# Nanobody mutations against a VRR-NUC domain-containing protein

Target, a VRR-NUC domain-containing protein from Actinomycetes: MLEKHLETTLKKAVENAGGWCIKLVSPGLAGMPDRLCLMNGRAVFVEVKQPGKHPRPLQLHRMNQLRRHGFTTLVVDEPVKIKEVLDALQTP

Starting nanobody binder, numbered sequentially along the chain: QLQLVESGGGLVQAGGSMRLSCAASGTGRIIMMGWHRQAPGKQRELVARIFLGRPYYDDSVKGRFTISRDNTKNTVYLQMNSLKVEDTAVYYCAAMAIVPVGGELEVWTYWGQGTQVTVSS

Folding the sequences together gives this model.
């Protein structure tokens, strides 16, 4: 319940800002983040978690790989984290 | 559905050059195309990719490999120069595309079947 609400809130916030927040499906790459957010030629991979829950070890591994490859990754486990996603998408 | 077809692999001597191509066909708005490789007994690893027009290279190939994309043909190329024996691997084309699923959009990752590159000493 709370995780789906956070995910929906994130999606609406990104769309209201003029971006896309799209479900990411990666066959063959287990542990990839839930969403890819796009705006202004920027991208943020986002893992959404229920408050008090943490990314699984494989998810952490994938986020580290993405960061090493030059991508921004964020975990959204509470509403204030959605602002961090928007800031990353809007940073000049 | 997006399908990826690689070409250009084969045998080459160390110090040599080789060019790989990957053509995408099907439906979807492609936002990333690139190459991974898998050497015997190792995990599949990113080599290079273009994401929204911006290239990235793994440190092991930087300065030797060049990735480019022809958006009009949905084709990505990997020019491999100064090849080393450690570049020997199966090279897989990968793409991420925005596709409609059930009235919504999703980003899906697609893989080619792979092409063997063998660098002999």

All structures and binding outcomes here are computed predictions, not measurements.

## Round 1

Problem: Categorise arginine in place of the binder's CDR2 residue Tyr56: affinity-enhancing, affinity-reducing or affinity-neutral?

Solution: Predicted to be affinity-enhancing, so Arg56 enters the baseline. Tyrosine lies against His69, in a target helix, and hydrogen-bonds to the target's Arg68 backbone. Arginine keeps only the His69 contact. Elsewhere, binder Met32 meets target Phe71, binder Leu46 meets target Gln65, and the binder's Asp58 backbone bonds to His69. The more flexible side chain may let its neighbours settle closer.

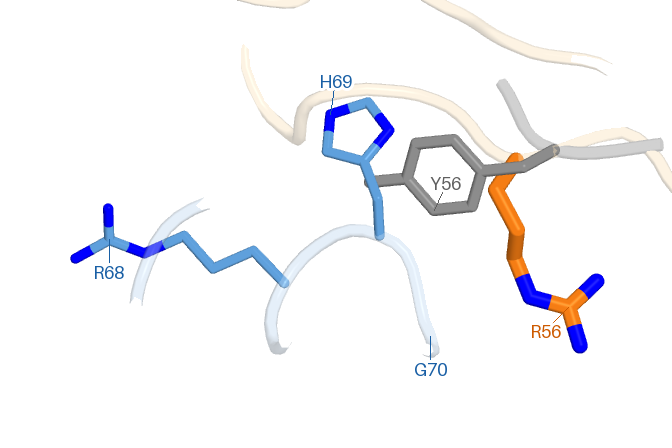
Arginine (new, orange) in place of Tyr56 (old, gray), with target Arg68, His69 and Gly70 (blue). These views use one predicted model apiece and draw its polar contacts as dashes; the text follows the consensus of the predictions, so the two can differ.

## Round 2

Problem: Is leucine in place of Phe51, in CDR2, harmful or helpful?

Solution: Very harmful, by prediction. Phenylalanine spans target Ala43 and Phe71, whereas leucine reaches only Phe71, and binder Met32 loses its Phe71 contact. In this pose, the smaller side chain probably fills the hydrophobic patch less well.

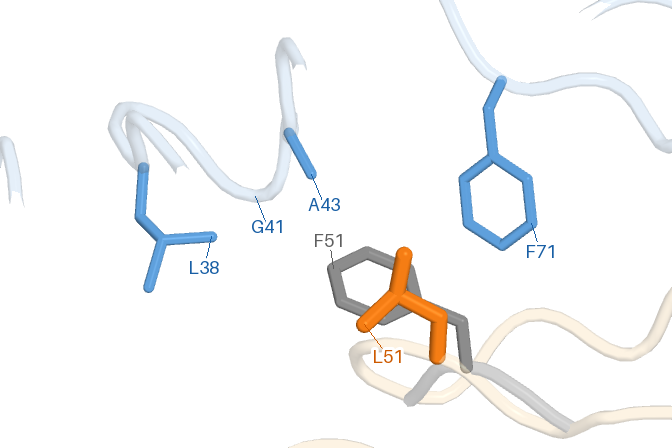
Leucine in place of Phe51, with target Leu38, Gly41, Ala43 and Phe71.

## Round 3

Problem: How do three CDR3 mutations, proline in place of Glu106, leucine in place of Val107 and glutamine in place of Trp108, alter recognition of the target?

Solution: Predicted recognition worsens greatly. In the baseline, these residues follow a target strand: Glu106 touches its Lys23, Val107 pairs with the backbone of its Lys23 and Val25, and Trp108 covers Val25 and nearby Pro27. The variant cannot be placed reliably. Proline may distort the pairing and glutamine offers less nonpolar surface, but no single mutation can be blamed.

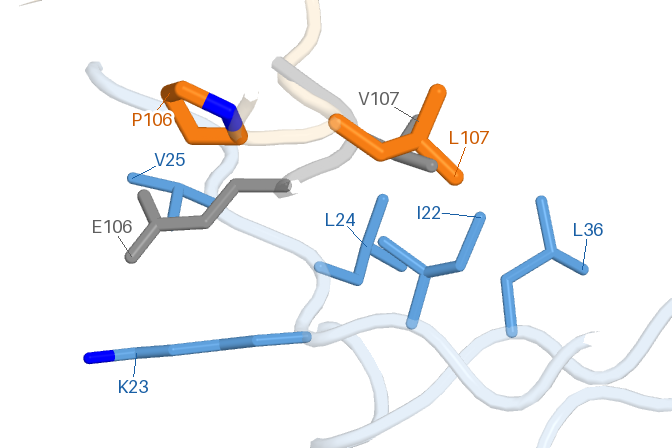
Leucine in place of Val107 and proline in place of Glu106, overlaid on the earlier pose, with target Ile22 to Val25 and Leu36.

## Round 4

Problem: Categorise lysine in place of Arg54, in CDR2: affinity-enhancing, affinity-reducing or affinity-neutral?

Solution: About affinity-neutral in the model, so the baseline keeps arginine. Arginine only grazes target Gly41, and lysine makes no lasting contact. Exchanging positive side chains at the rim plausibly changes little.

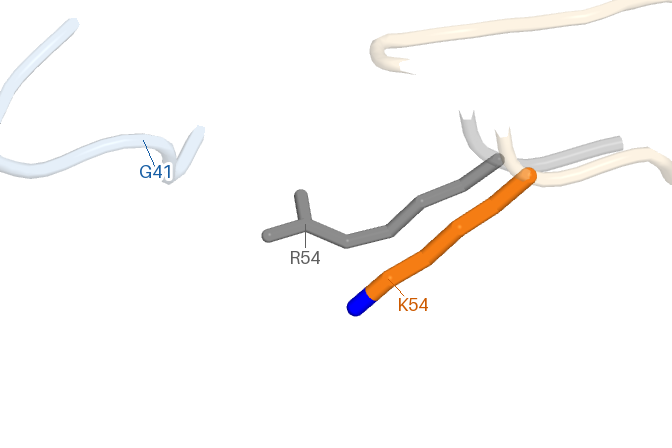
Lysine in place of Arg54, with target Gly41.

## Round 5

Problem: Is asparagine in place of Asp58, in CDR2, harmful or helpful?

Solution: Severely harmful, the prediction suggests. Aspartate bonds to target His69 through its backbone, which asparagine could also do, yet the variant has no dependable pose. That contact does not explain the loss, though the negative charge may matter.

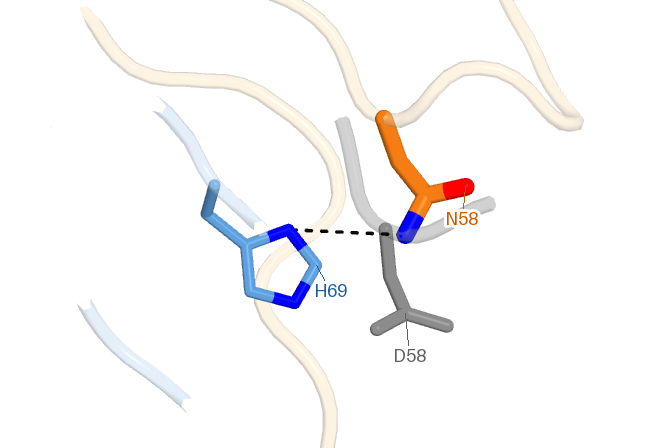
Asparagine in place of Asp58, with target His69.

## Round 6

Problem: How do leucine in place of Phe51 and phenylalanine in place of Arg56 alter the way the binder recognises the target?

Solution: Modelled recognition worsens. Leu51 retains target Ala43 and Phe71 this time, while Phe56 covers target His69 and Gly70. New contacts appear, including binder Ile31 against target Leu38, but the three gained in round 1 vanish. The decline is milder than with Leu51 alone, suggesting that Phe56 partly compensates.

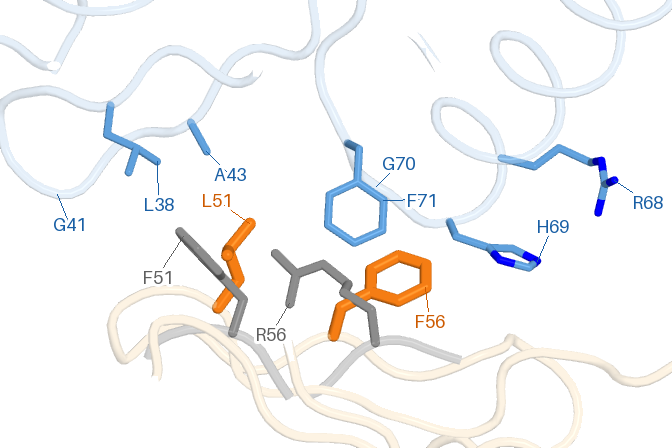
Leucine in place of Phe51 and phenylalanine in place of Arg56, with target Ala43, His69, Gly70 and Phe71.

## Round 7

Problem: Categorise the combined effect on affinity of methionine in place of Arg29 (CDR1), histidine in place of Arg56 (CDR2) and lysine in place of Val107 (CDR3).

Solution: Strongly affinity-reducing, as computed. No trustworthy pose emerges. In the baseline, Arg29 merely brushes target Trp20, Arg56 rests on target His69, and Val107 nestles among target Ile22, Leu24 and Leu36. Putting a charge into that hydrophobic cluster is a likely cause, although it is not tested alone.

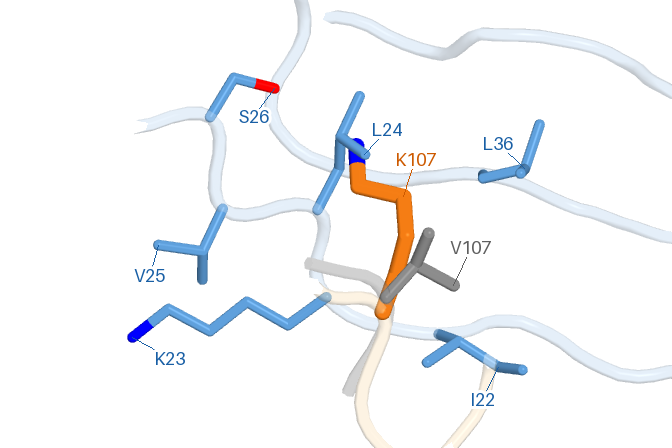
Lysine in place of Val107, overlaid on the earlier pose, with target Ile22 to Ser26 and Leu36.

## Round 8

Problem: Is tyrosine in place of the binder's Phe51 harmful or helpful?

Solution: Harmful, according to the model. The ring still touches target Ala43 and Phe71 and now also reaches Gly41, so lost packing is not the explanation. The added hydroxyl may give up water without finding a hydrogen-bond partner.

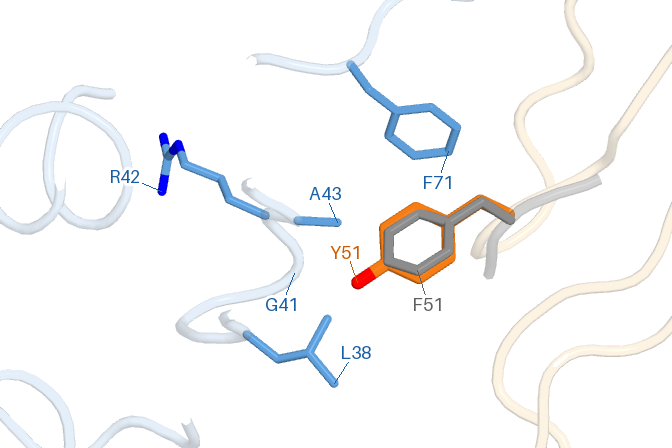
Tyrosine in place of Phe51, with target Gly41, Ala43 and Phe71.

## Round 9

Problem: How does valine in place of Trp108, in CDR3, alter recognition?

Solution: Recognition is predicted to worsen. Tryptophan's broad rings cover target Val25 and Pro27, where the strand runs into a loop. Valine scarcely reaches Val25 and misses Pro27, so it is probably too short for this nonpolar surface.

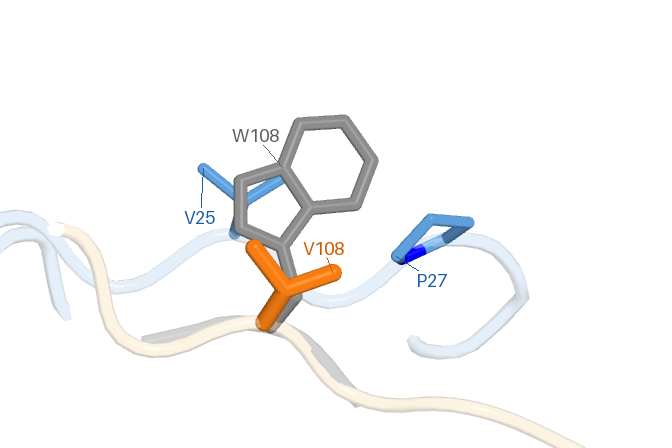
Valine in place of Trp108, with target Val25 and Pro27.

## Round 10

Problem: Categorise phenylalanine in place of Arg56 (CDR2) with arginine in place of Pro100 (CDR3): affinity-enhancing, affinity-reducing or affinity-neutral?

Solution: Affinity-enhancing, by prediction, and both mutations join the baseline. Phe56 extends the packing from target His69 to Gly70, although the contacts gained in round 1 disappear. A flat ring may suit the surface beside a glycine. Neither residue at binder position 100 touches the target steadily, but removing proline could change the loop's shape, so the credit stays shared.

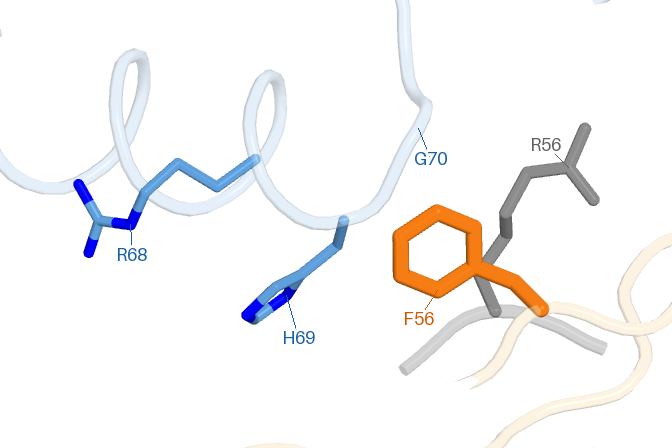
Phenylalanine in place of Arg56, with target Arg68, His69 and Gly70.

## Round 11

Problem: Is it harmful or helpful to give the binder leucine in place of Phe51, phenylalanine in place of Arg54 and proline in place of Glu106?

Solution: Very harmful, as modelled. In the current baseline, Phe51 covers target Ala43 and Phe71, Arg54 bonds to the target's Gly41 backbone, and Glu106 lies against target Lys23. The variant finds no convincing placement, perhaps because CDR2 and CDR3 are disturbed at once.

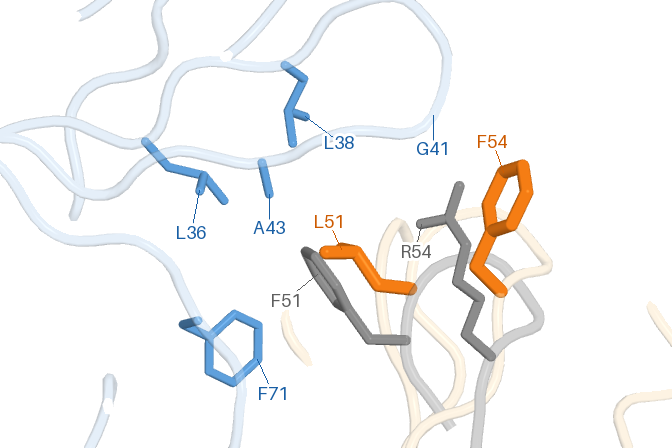
Leucine in place of Phe51 and phenylalanine in place of Arg54, with target Gly41, Ala43 and Phe71.

## Round 12

Problem: How do tyrosine in place of Phe56 (CDR2) and valine in place of Thr109 (CDR3) alter recognition?

Solution: Computed recognition worsens. Tyrosine keeps the ring's packing and adds a hydrogen bond to the target's Arg68 backbone. Valine preserves backbone pairing with target Val25 and still touches target Ser26, but lacks the hydroxyl to bond with it. One hydrogen bond is traded for another, and either mutation could be responsible.

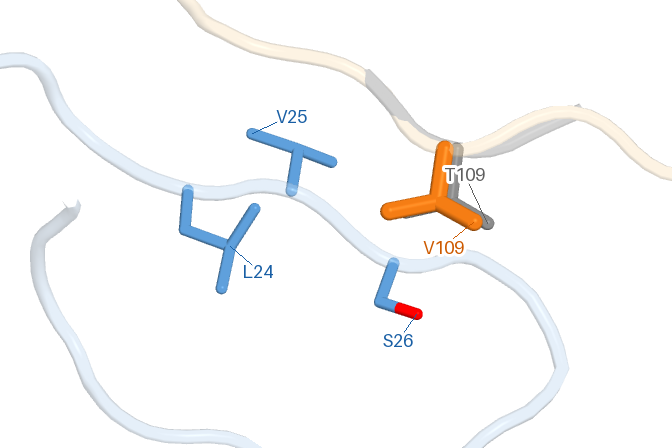
Valine in place of Thr109, with target Leu24, Val25 and Ser26.

## Round 13

Problem: Categorise the effect on affinity of histidine in place of Trp108 with leucine in place of Thr109, both in CDR3.

Solution: Expected to be roughly affinity-neutral, and neither is kept. The smaller histidine ring holds target Val25 but loses Pro27. Leucine retains the backbone pairing, gives up the hydrogen bond to target Ser26 and reaches target Leu29. That new hydrophobic contact may offset the losses.

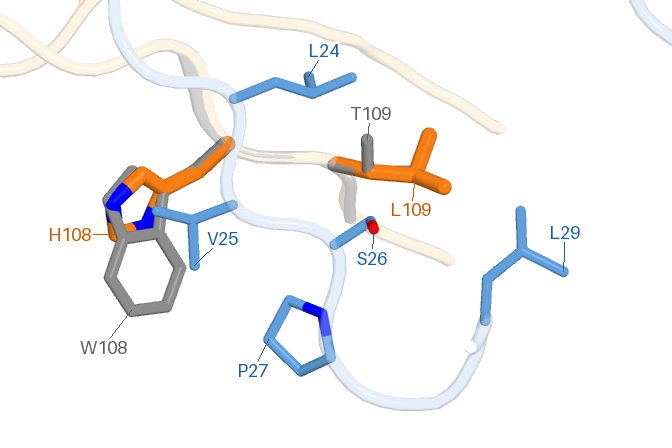
Leucine in place of Thr109 and histidine in place of Trp108, with target Val25, Ser26, Pro27 and Leu29.

## Round 14

Problem: Is lysine in place of Arg49 with leucine in place of Phe51, both in CDR2, harmful or helpful?

Solution: Predicted to be very harmful. Both residues still touch target Phe71, but lysine loses arginine's bond to the target's His69 backbone, and leucine loses target Ala43. Binder Met96 and Val107 also part from target Phe45 and Leu36, respectively. Leu51 alone fares badly in round 2, so lysine's share is uncertain.

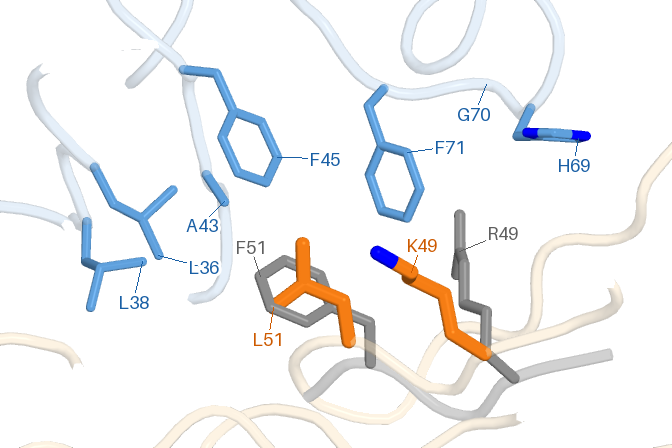
Leucine in place of Phe51 and lysine in place of Arg49, with target Leu36, Ala43, Phe45, His69 and Phe71.

## Round 15

Problem: How do three CDR2 mutations, leucine in place of Phe51, lysine in place of Arg54 and isoleucine in place of Pro55, alter recognition?

Solution: Predicted recognition improves, and all three enter the baseline. The binder shifts on the target. Leu51 keeps only target Phe71, which binder Leu52 now also touches. Lys54 lies against target Gly70 and Phe71, replacing arginine's bond to Gly41. Binder Arg49 leaves Phe71 and switches its bond from the backbone of target His69 to the side chain, while framework Trp111 gains a bond to the target's Pro27 backbone.

Ile55, like the proline before it, has no stable target contact. Removing proline's constraint may permit an arrangement that suits Leu51, but this is not tested separately.

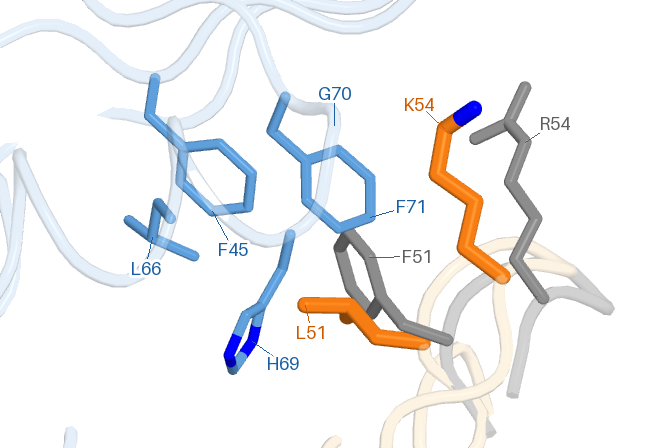
Leucine in place of Phe51 and lysine in place of Arg54, with the old binder overlaid on the new pose beside target His69, Gly70 and Phe71.

## Round 16

Problem: Categorise phenylalanine in place of Leu51 with histidine in place of Phe56, both in CDR2: affinity-enhancing, affinity-reducing or affinity-neutral?

Solution: Affinity-reducing in the model. Phe51 regains target Ala43, while His56 keeps target His69 and bonds to the Arg68 backbone. Binder Arg49 returns to its earlier contacts, but binder Leu52 loses target Phe71 and binder Lys54 loses target Gly70. The pair seems to partly undo the previous rearrangement.

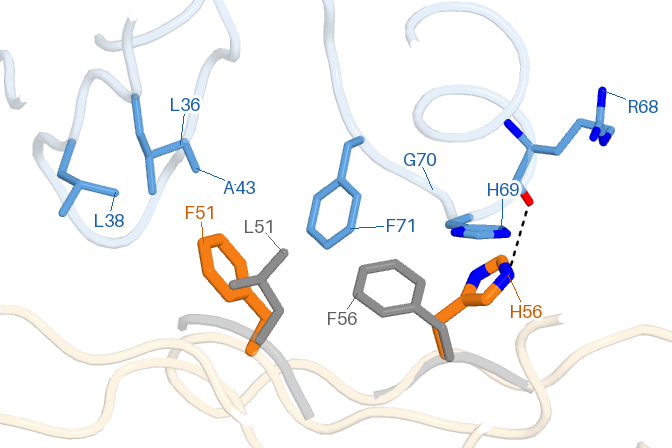
Phenylalanine in place of Leu51 and histidine in place of Phe56, with the old binder overlaid on the new pose beside target Ala43, Arg68, His69 and Phe71.

## Round 17

Problem: Is alanine in place of Glu106 with isoleucine in place of Thr109, both in CDR3, harmful or helpful?

Solution: Highly harmful, by prediction. Glutamate rests against target Lys23, where opposite charges may help, whereas alanine only skims the strand. Isoleucine keeps the contacts with target Val25 and Ser26 and adds Leu24. The pose moves, however, and binder Arg49, Leu52 and Lys54 each lose a contact gained in round 15. Changes in CDR3 apparently unsettle CDR2, though the two mutations cannot be separated.

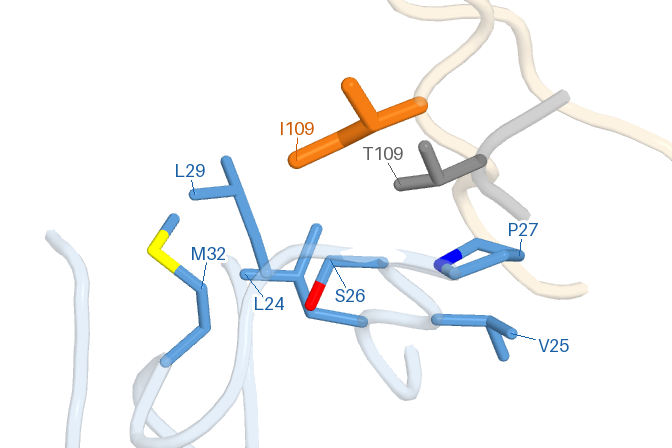
Isoleucine in place of Thr109, with target Leu24, Val25 and Ser26.

## What the predictions favor

The best design comes from round 15 and is predicted to bind far better than the starting nanobody. It carries leucine in place of Phe51, lysine in place of Arg54, isoleucine in place of Pro55, phenylalanine in place of Tyr56 and arginine in place of Pro100.

Its sequence: QLQLVESGGGLVQAGGSMRLSCAASGTGRIIMMGWHRQAPGKQRELVARILLGKIFYDDSVKGRFTISRDNTKNTVYLQMNSLKVEDTAVYYCAAMAIVRVGGELEVWTYWGQGTQVTVSS

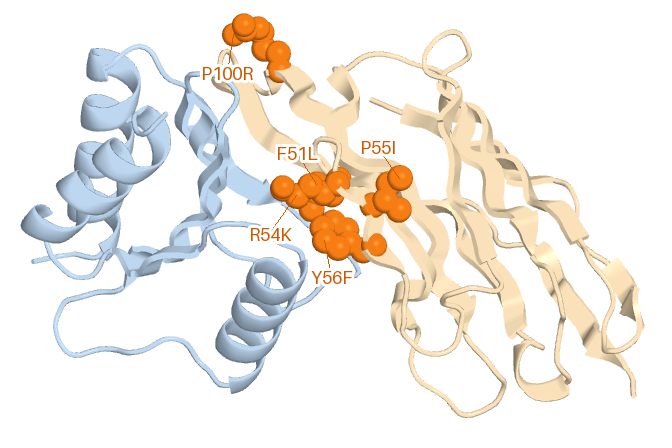
The final complex, with the target pale blue, the binder pale orange and side chains that differ from the start as orange spheres.

Along the target strand from Trp20 to Val25 and the loop beyond, the predictions favor keeping the binder's original contacts. Val107 and Thr109 supply backbone pairing, hydrophobic Ile98 and Leu105 cover target Trp20, and framework Trp111 holds the loop. The preferred CDR3 has glutamate at 106, a compact nonpolar side chain at 107 and a broad aromatic one at 108.

Around target His69, Gly70 and Phe71, they favor a CDR2 with hydrogen-bonding arginine at 49, a nonpolar ring at 56 and aspartate at 58. Binder Leu51, Leu52 and Lys54 gather on Phe71, but Leu51 is favored only alongside Lys54 and Ile55. In the earlier pose, phenylalanine at 51 does better than leucine or tyrosine.

The predictions argue against asparagine at binder position 58 and a small side chain at 108. Less directly, because the evidence comes from combined mutations, they also discourage lysine at 49 or 107 and proline or alanine at 106.